Client: My target is acyl carrier protein from Hyphomonas: MTSRTDQTAIFEDVAKILAARSHTQAVILPDTRIGADLEIDSVEIFDIVMELEDLYNISLPVEAASDIDTVKDLVAKIGQLANVR

My starting design is a 94-residue minibinder: SIPREAVREILLAGLSESSAEALLDIIVNLANKAAGATEEEFVESARKFFKRFYRYLKRHGLSGPFEDPGVQQELFDAVRALWREKKAEWEAAQ

Predicted structure:
Amino acid sequence: MTSRTDQTAIFEDVAKILAARSHTQAVILPDTRIGADLEIDSVEIFDIVMELEDLYNISLPVEAASDIDTVKDLVAKIGQLANVR
Amino acid sequence: SIPREAVREILLAGLSESSAEALLDIIVNLANKAAGATEEEFVESARKFFKRFYRYLKRHGLSGPFEDPGVQQELFDAVRALWREKKAEWEAAQ
Repeated sequence: MTSRTDQTAIFEDVAKILAARSHTQAVILPDTRIGADLEIDSVEIFDIVMELEDLYNISLPVEAASDIDTVKDLVAKIGQLANVR
Repeated sequence: SIPREAVREILLAGLSESSAEALLDIIVNLANKAAGATEEEFVESARKFFKRFYRYLKRHGLSGPFEDPGVQQELFDAVRALWREKKAEWEAAQ
């Protein structure tokens, strides 16, 4: 279903979106913590979630997004939601 | 606080407890970020936020009572009251 290339493409998309909103100089790696390392607040995460929903045509409720800590967690969730359909 | 609980109760009228709590936390952060702003600046940012907020609800099939302009006004008024509380706290800390 999802190839290694698909996960790499998802990571690159997510990283670009997060970089546009990051308030720090932290490098965006799979283990980077979205809130703690990039200092992206919950209002900004709400906007990011909506952008990702549009990009991948997925549904990601905000309460599910609050359980996501690292970039790789977000990438994995997107892959899961996009590929189940 | 009284304003925070007013927002919470309005959200609970149409949302699950988990959805309402997550969205309430976002709204509290919106008000906190704007505590140093003028009321006009807050109203503008709140108007932009609520456009996204209602679009989110529609996408997720959660619009329910929130399609009613009266409910929308009630929610906005409650959030403005919450902001005024945060502004008073901010001013006291200066």

Where does it sit?

Consultant: Binder helices 2 and 3 lie against a mostly helical site, where the target's hydrophobic V43, F46, M50 and V62 are accompanied by its acidic D41, D47, E53, D54 and E63. All structures and binding outcomes here are computer predictions, not measurements. Each mutant is compared with the parent sequence, meaning the best binder so far.

Client: What happens with S to F at position 19 and R to F at position 59?

Consultant: Computed binding goes down sharply. On helix 2, F19 trades a hydrogen bond to target E63 for packing against target V62 and E63. On helix 3, R59 forms salt bridges with target E53 and D54 and hydrogen-bonds to the M50 backbone, whereas F59 only rests against target E53, I58 and S59. Depriving acidic groups of polar partners is probably costly, though either edit could be responsible.

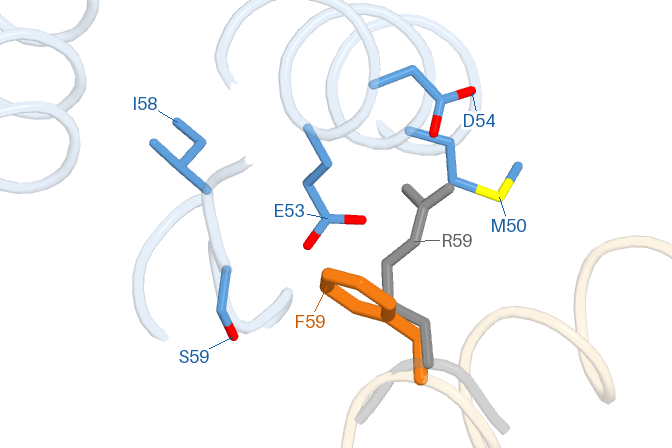
R to F at position 59, with the old side chain gray, the new one orange, and target M50, E53, D54, I58 and S59 blue. Only one of the repeated predictions is pictured each time, with dashes for its possible hydrogen bonds; some don't hold up in repeat predictions, and the text doesn't count them.

Client: And L to Y at position 23 with K to R at position 33?

Consultant: That mutant ranks worse. Both helix 2 positions keep their roles: Y23 still touches target V62, and R33 retains the salt bridge to target D41 while its packing shifts to V43. However, binder Y56 and H60 stop packing against target V62 and P61, respectively, so the larger side chains may disturb the fit elsewhere.

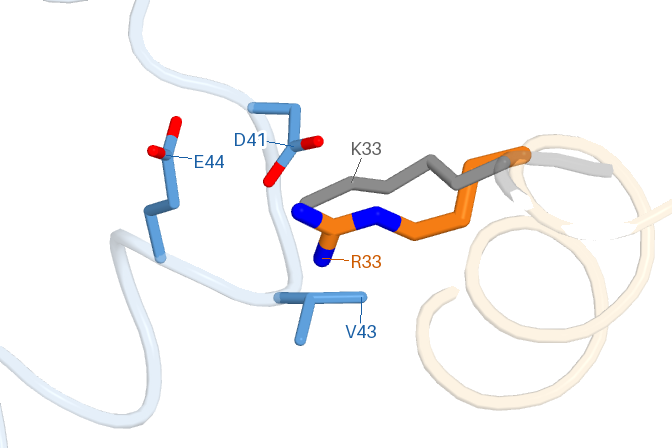
K to R at position 33, near target D41, V43 and E44.

Client: What about R to K at position 55 and Y to E at position 56?

Consultant: It is predicted to bind worse. K55 keeps the salt bridge to target D54 but leaves M50. The original Y56 lies against target F46, M50 and V62 and hydrogen-bonds to the V62 backbone. E56 loses the V62 contacts and brings a negative charge near target E53, which looks unfavorable on this hydrophobic, acidic surface.

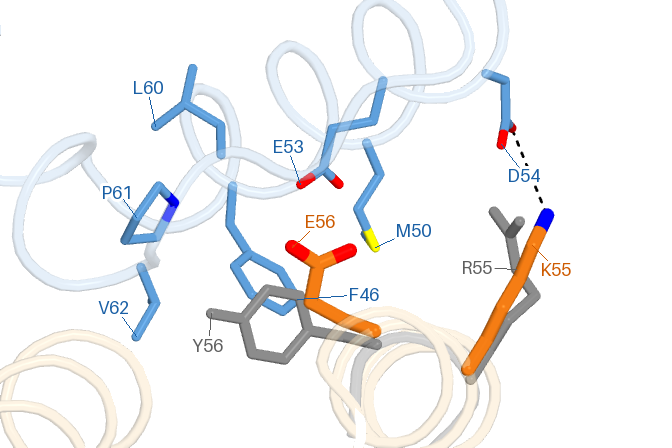
Y to E at position 56 and R to K at position 55, with target F46, M50, E53, D54 and V62.

Client: How does L to Y at position 30 fare with R to V at position 52?

Consultant: It ranks far worse. L30 sits against target V43, while the bulkier Y30 only grazes S42. V52 exchanges a salt bridge with target D47 for contact with V43 and F46, and binder R55 takes over D47. Binder I26 and N29 also lose contacts, suggesting that helix 2 is less well seated.

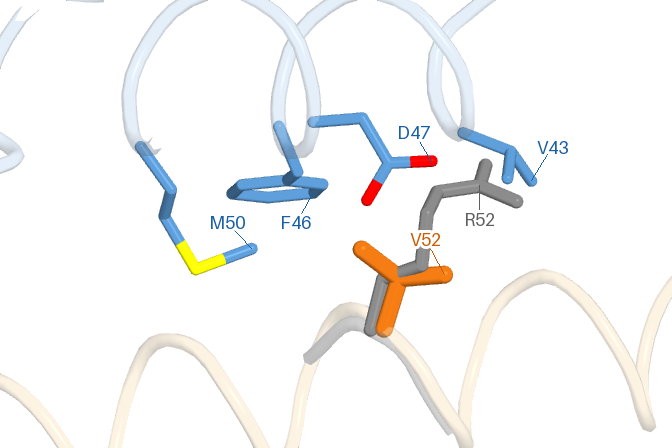
R to V at position 52, with the old binder laid onto the new pose beside target V43, F46, D47 and M50.

Client: Suppose I take D to S at position 25 and F to M at position 49?

Consultant: Computed binding goes down. D25 only brushes target S42, and S25 has no lasting contact. On helix 3, F49 meets target F46, whereas M49 meets V43 instead. Losing that aromatic pairing may matter, but the edits are not separated here.

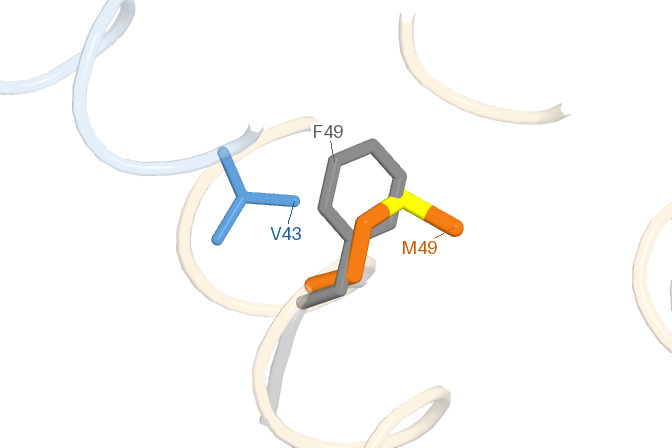
F to M at position 49 near target V43, with the old binder laid onto the new pose.

Client: What of S to Y at position 45 with R to K at position 55?

Consultant: The ranking is essentially unchanged. S45 has no stable target contact, and Y45 just skims target V43. K55 this time keeps target M50 and loses the D54 salt bridge. Lysine seems tolerable here, which points toward E56 as the problem in the earlier pairing.

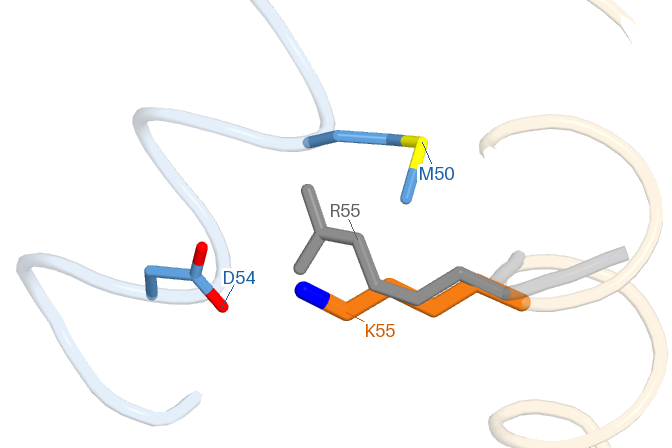
R to K at position 55, beside target M50 and D54.

Client: And I to L at position 26 with F to Y at position 49?

Consultant: It is predicted to bind about as well as the parent sequence. I26 touches target V43, F46 and V62; L26 keeps F46, reaches S42 and I45, and makes a backbone hydrogen bond to S42. Y49 holds on to target F46 and adds S42 and V43. These conservative edits preserve hydrophobic coverage, and any gain may be offset by binder K33 losing its salt bridge to target D41.

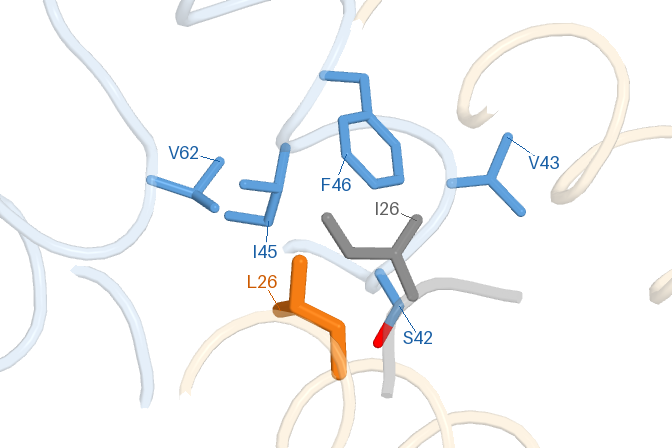
I to L at position 26, among target S42, V43, I45, F46 and V62.

Client: What do L to Q at position 30 and R to I at position 59 do?

Consultant: Computed binding falls steeply. The mutant has no reliable predicted placement, so its contacts cannot explain the result. Judging from the parent sequence, glutamine puts a polar group by target V43, and isoleucine cannot replace arginine's salt bridges to target E53 and D54.

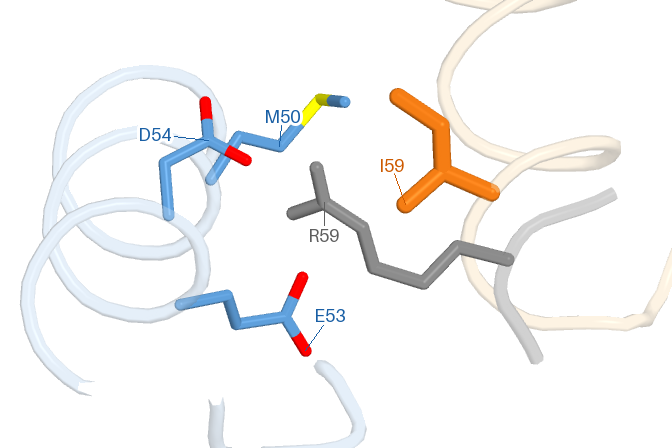
R to I at position 59, with the mutant laid onto the parent sequence's pose near target M50, E53 and D54.

Client: How about Y to I at position 56 and H to Q at position 60?

Consultant: This mutant ranks far worse, and its position on the target is also uncertain. In the parent sequence, Y56 spans the hydrophobic patch, while H60 hydrogen-bonds to target E53 and S59 and lies along the S59 to P61 loop. The replacements plausibly cannot reproduce these rings' combination of packing and hydrogen bonding.

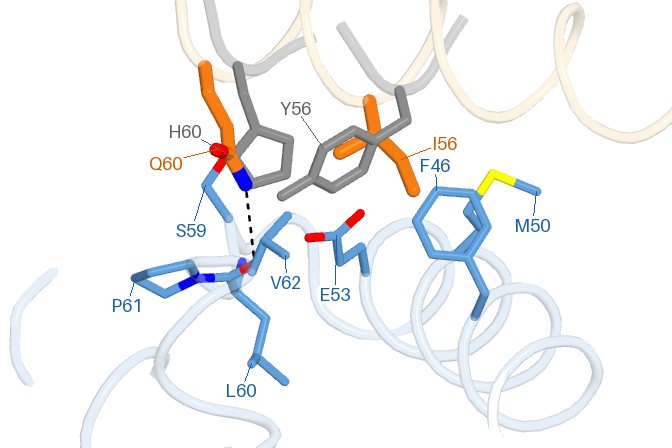
Y to I at position 56 and H to Q at position 60, with target F46, M50, E53 and S59 through V62.

Client: And A to F at position 22 with F to L at position 53?

Consultant: It is predicted to bind much worse. The small A22 fits against target V62 and E63. F22 touches target V62 and S66, but binder L23 and I26 both lose V62, so the ring may hold helix 2 away. L53 packs against target F46, which F53 hardly reaches, and its share in the outcome is unclear.

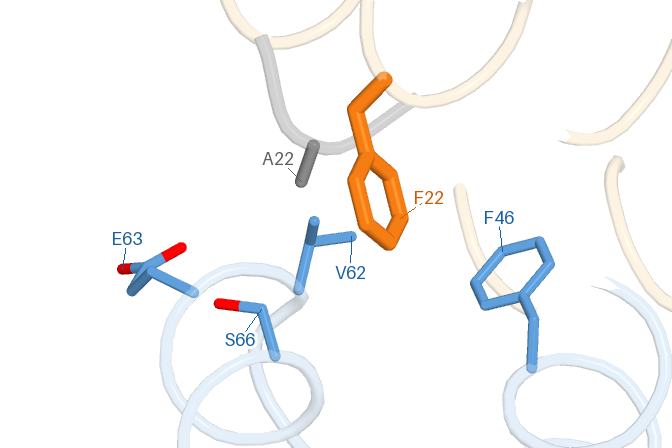
A to F at position 22, near target F46, V62, E63 and S66.

Client: What happens with R to S at position 52 and A to D at position 81?

Consultant: Computed binding goes up, and this mutant becomes the parent sequence. S52 gives up the salt bridge to target D47 and makes only glancing contacts. Binder R55 picks up D47, F49 gains target V43, and Y56 gains target V49, although binder I26 loses its packing. A small residue may let helix 3 settle closer. Position 81, on helix 4, has no sustained target contact before or after, but an indirect contribution remains possible.

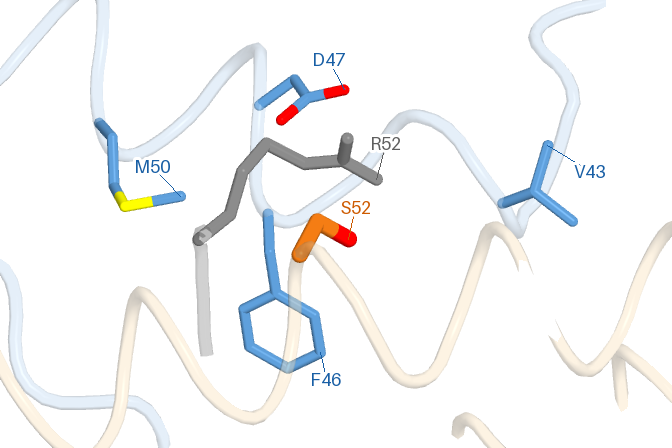
R to S at position 52, facing target V43, F46, D47 and M50.

Client: From that parent sequence, what about N to T at position 29 and R to Y at position 59?

Consultant: It ranks far worse. T29 loses asparagine's hydrogen bond to target S42. Y59 hydrogen-bonds to target D54, but the salt bridges to E53 and D54 and the M50 contacts disappear. A neutral donor seems a poor substitute for a positive charge.

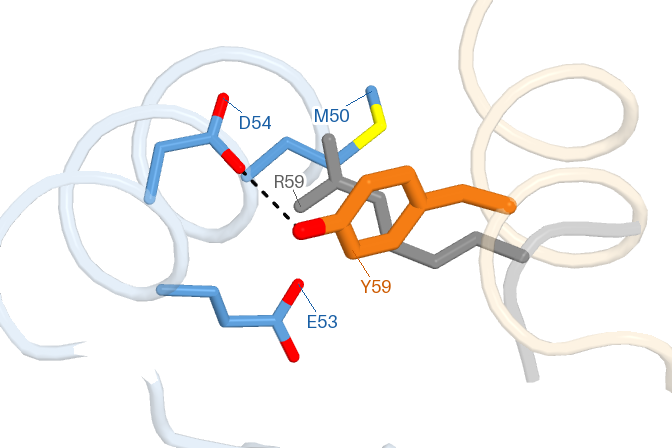
R to Y at position 59, beside target M50, E53 and D54.

Client: And F to Y at position 49 with R to Q at position 59?

Consultant: Computed binding drops a long way. Y49 covers target V43 and F46 just as F49 does. Q59 still touches target M50 but lacks the salt bridges and the backbone hydrogen bond. Since Y49 appears earlier in a mutant with unchanged ranking, losing arginine is the likelier cause.

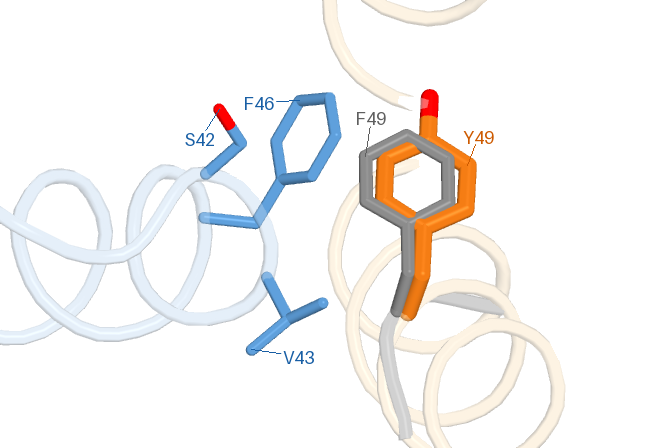
F to Y at position 49, with target S42, V43 and F46.

Client: How does L to H at position 30 do with F to M at position 49?

Consultant: It is predicted to bind worse. L30 now rests against target S42, and H30 adds a hydrogen bond there. M49 keeps target V43 but loses F46. Both mutants carrying M49 lose that contact and rank worse, which supports an aromatic residue here without isolating its effect.

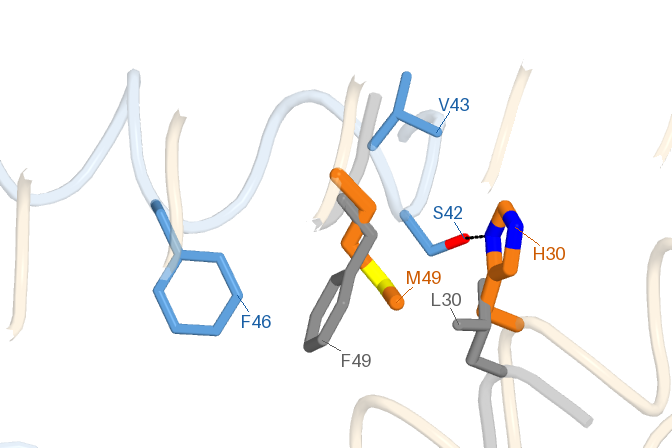
F to M at position 49 and L to H at position 30, near target S42, V43 and F46.

Client: What about A to L at position 22 with R to Y at position 59?

Consultant: That ranks far worse, with no trustworthy arrangement from which to read contacts. It enlarges the small residue facing target V62 and removes the charge facing target E53 and D54. Either could contribute.

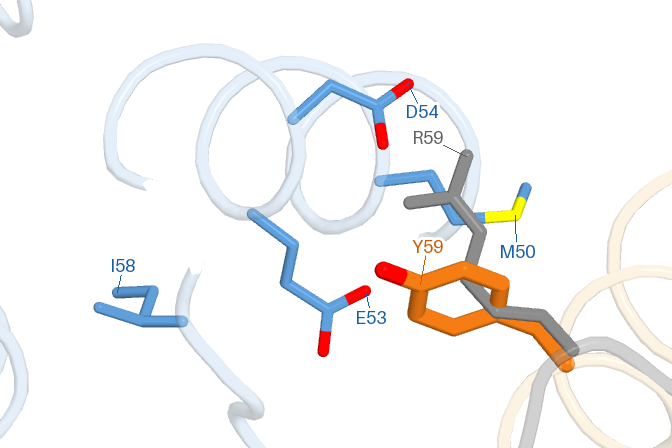
R to Y at position 59, with target M50, E53, D54 and I58.

Client: And K to E at position 33 with F to M at position 53?

Consultant: It is predicted to bind better, so both edits enter the parent sequence. K33 by now only skims target G35, whereas E33 hydrogen-bonds to the side chain and backbone of target S42, despite lying against the like-charged D41. M53 keeps the packing against target F46 that F53 has at this stage, perhaps more flexibly. Binder S18 and S19 gain hydrogen bonds to target E63, while H60 loses its bond to target S59. Better anchoring of helix 2 may explain the gain, but neither edit can take sole credit.

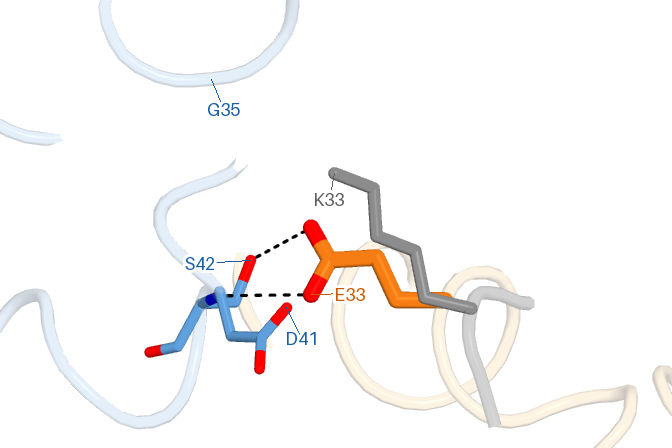
K to E at position 33, near target G35, D41 and S42.

Client: Which design is best overall?

Consultant: The one carrying E33, S52, M53 and D81, which ranks far better than the start and has a confidently predicted interface: SIPREAVREILLAGLSESSAEALLDIIVNLANEAAGATEEEFVESARKFFKSMYRYLKRHGLSGPFEDPGVQQELFDAVRDLWREKKAEWEAAQ

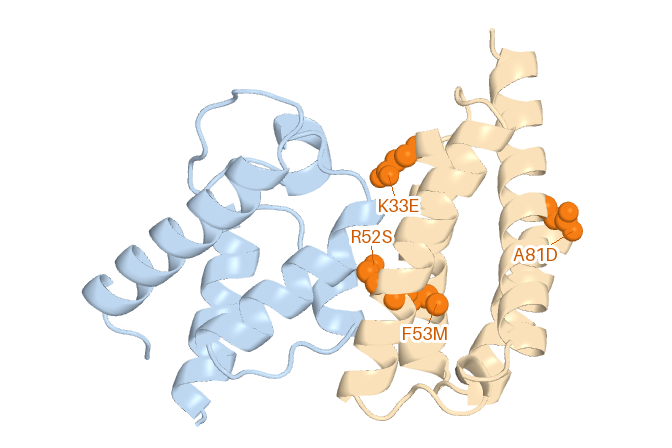
The whole final complex, with the target pale blue, the binder pale orange, and side chains that differ from the start as orange spheres.

Client: So what does this target want from a binder?

Consultant: The predictions favor a hydrophobic center with matched polar edges, although paired edits make each preference an inference. On binder helix 3, that means an aromatic residue at position 49 over target V43 and F46, M53 against target F46, and Y56 across target F46, V49, M50 and V62, with hydrogen bonds to the backbone.

At the edges, the clearest preference is for binder R59 beside target E53 and D54, since every mutant replacing it ranks far worse. Binder K48 and R55 pair with target E44 and D47, respectively, and H60 hydrogen-bonds to target E53. On helix 2, the predictions favor serines near target E63, a small A22, aliphatic residues at positions 23, 26 and 30, and a partner for target S42 at position 33.

They argue against bulk at position 22, aromatic or polar replacements for L30, methionine at position 49, and removing the rings at positions 56 and 60. Nor does every target acid need its own positive partner: the best-ranked binder has a small serine at position 52 and a hydrogen-bonding glutamate at position 33.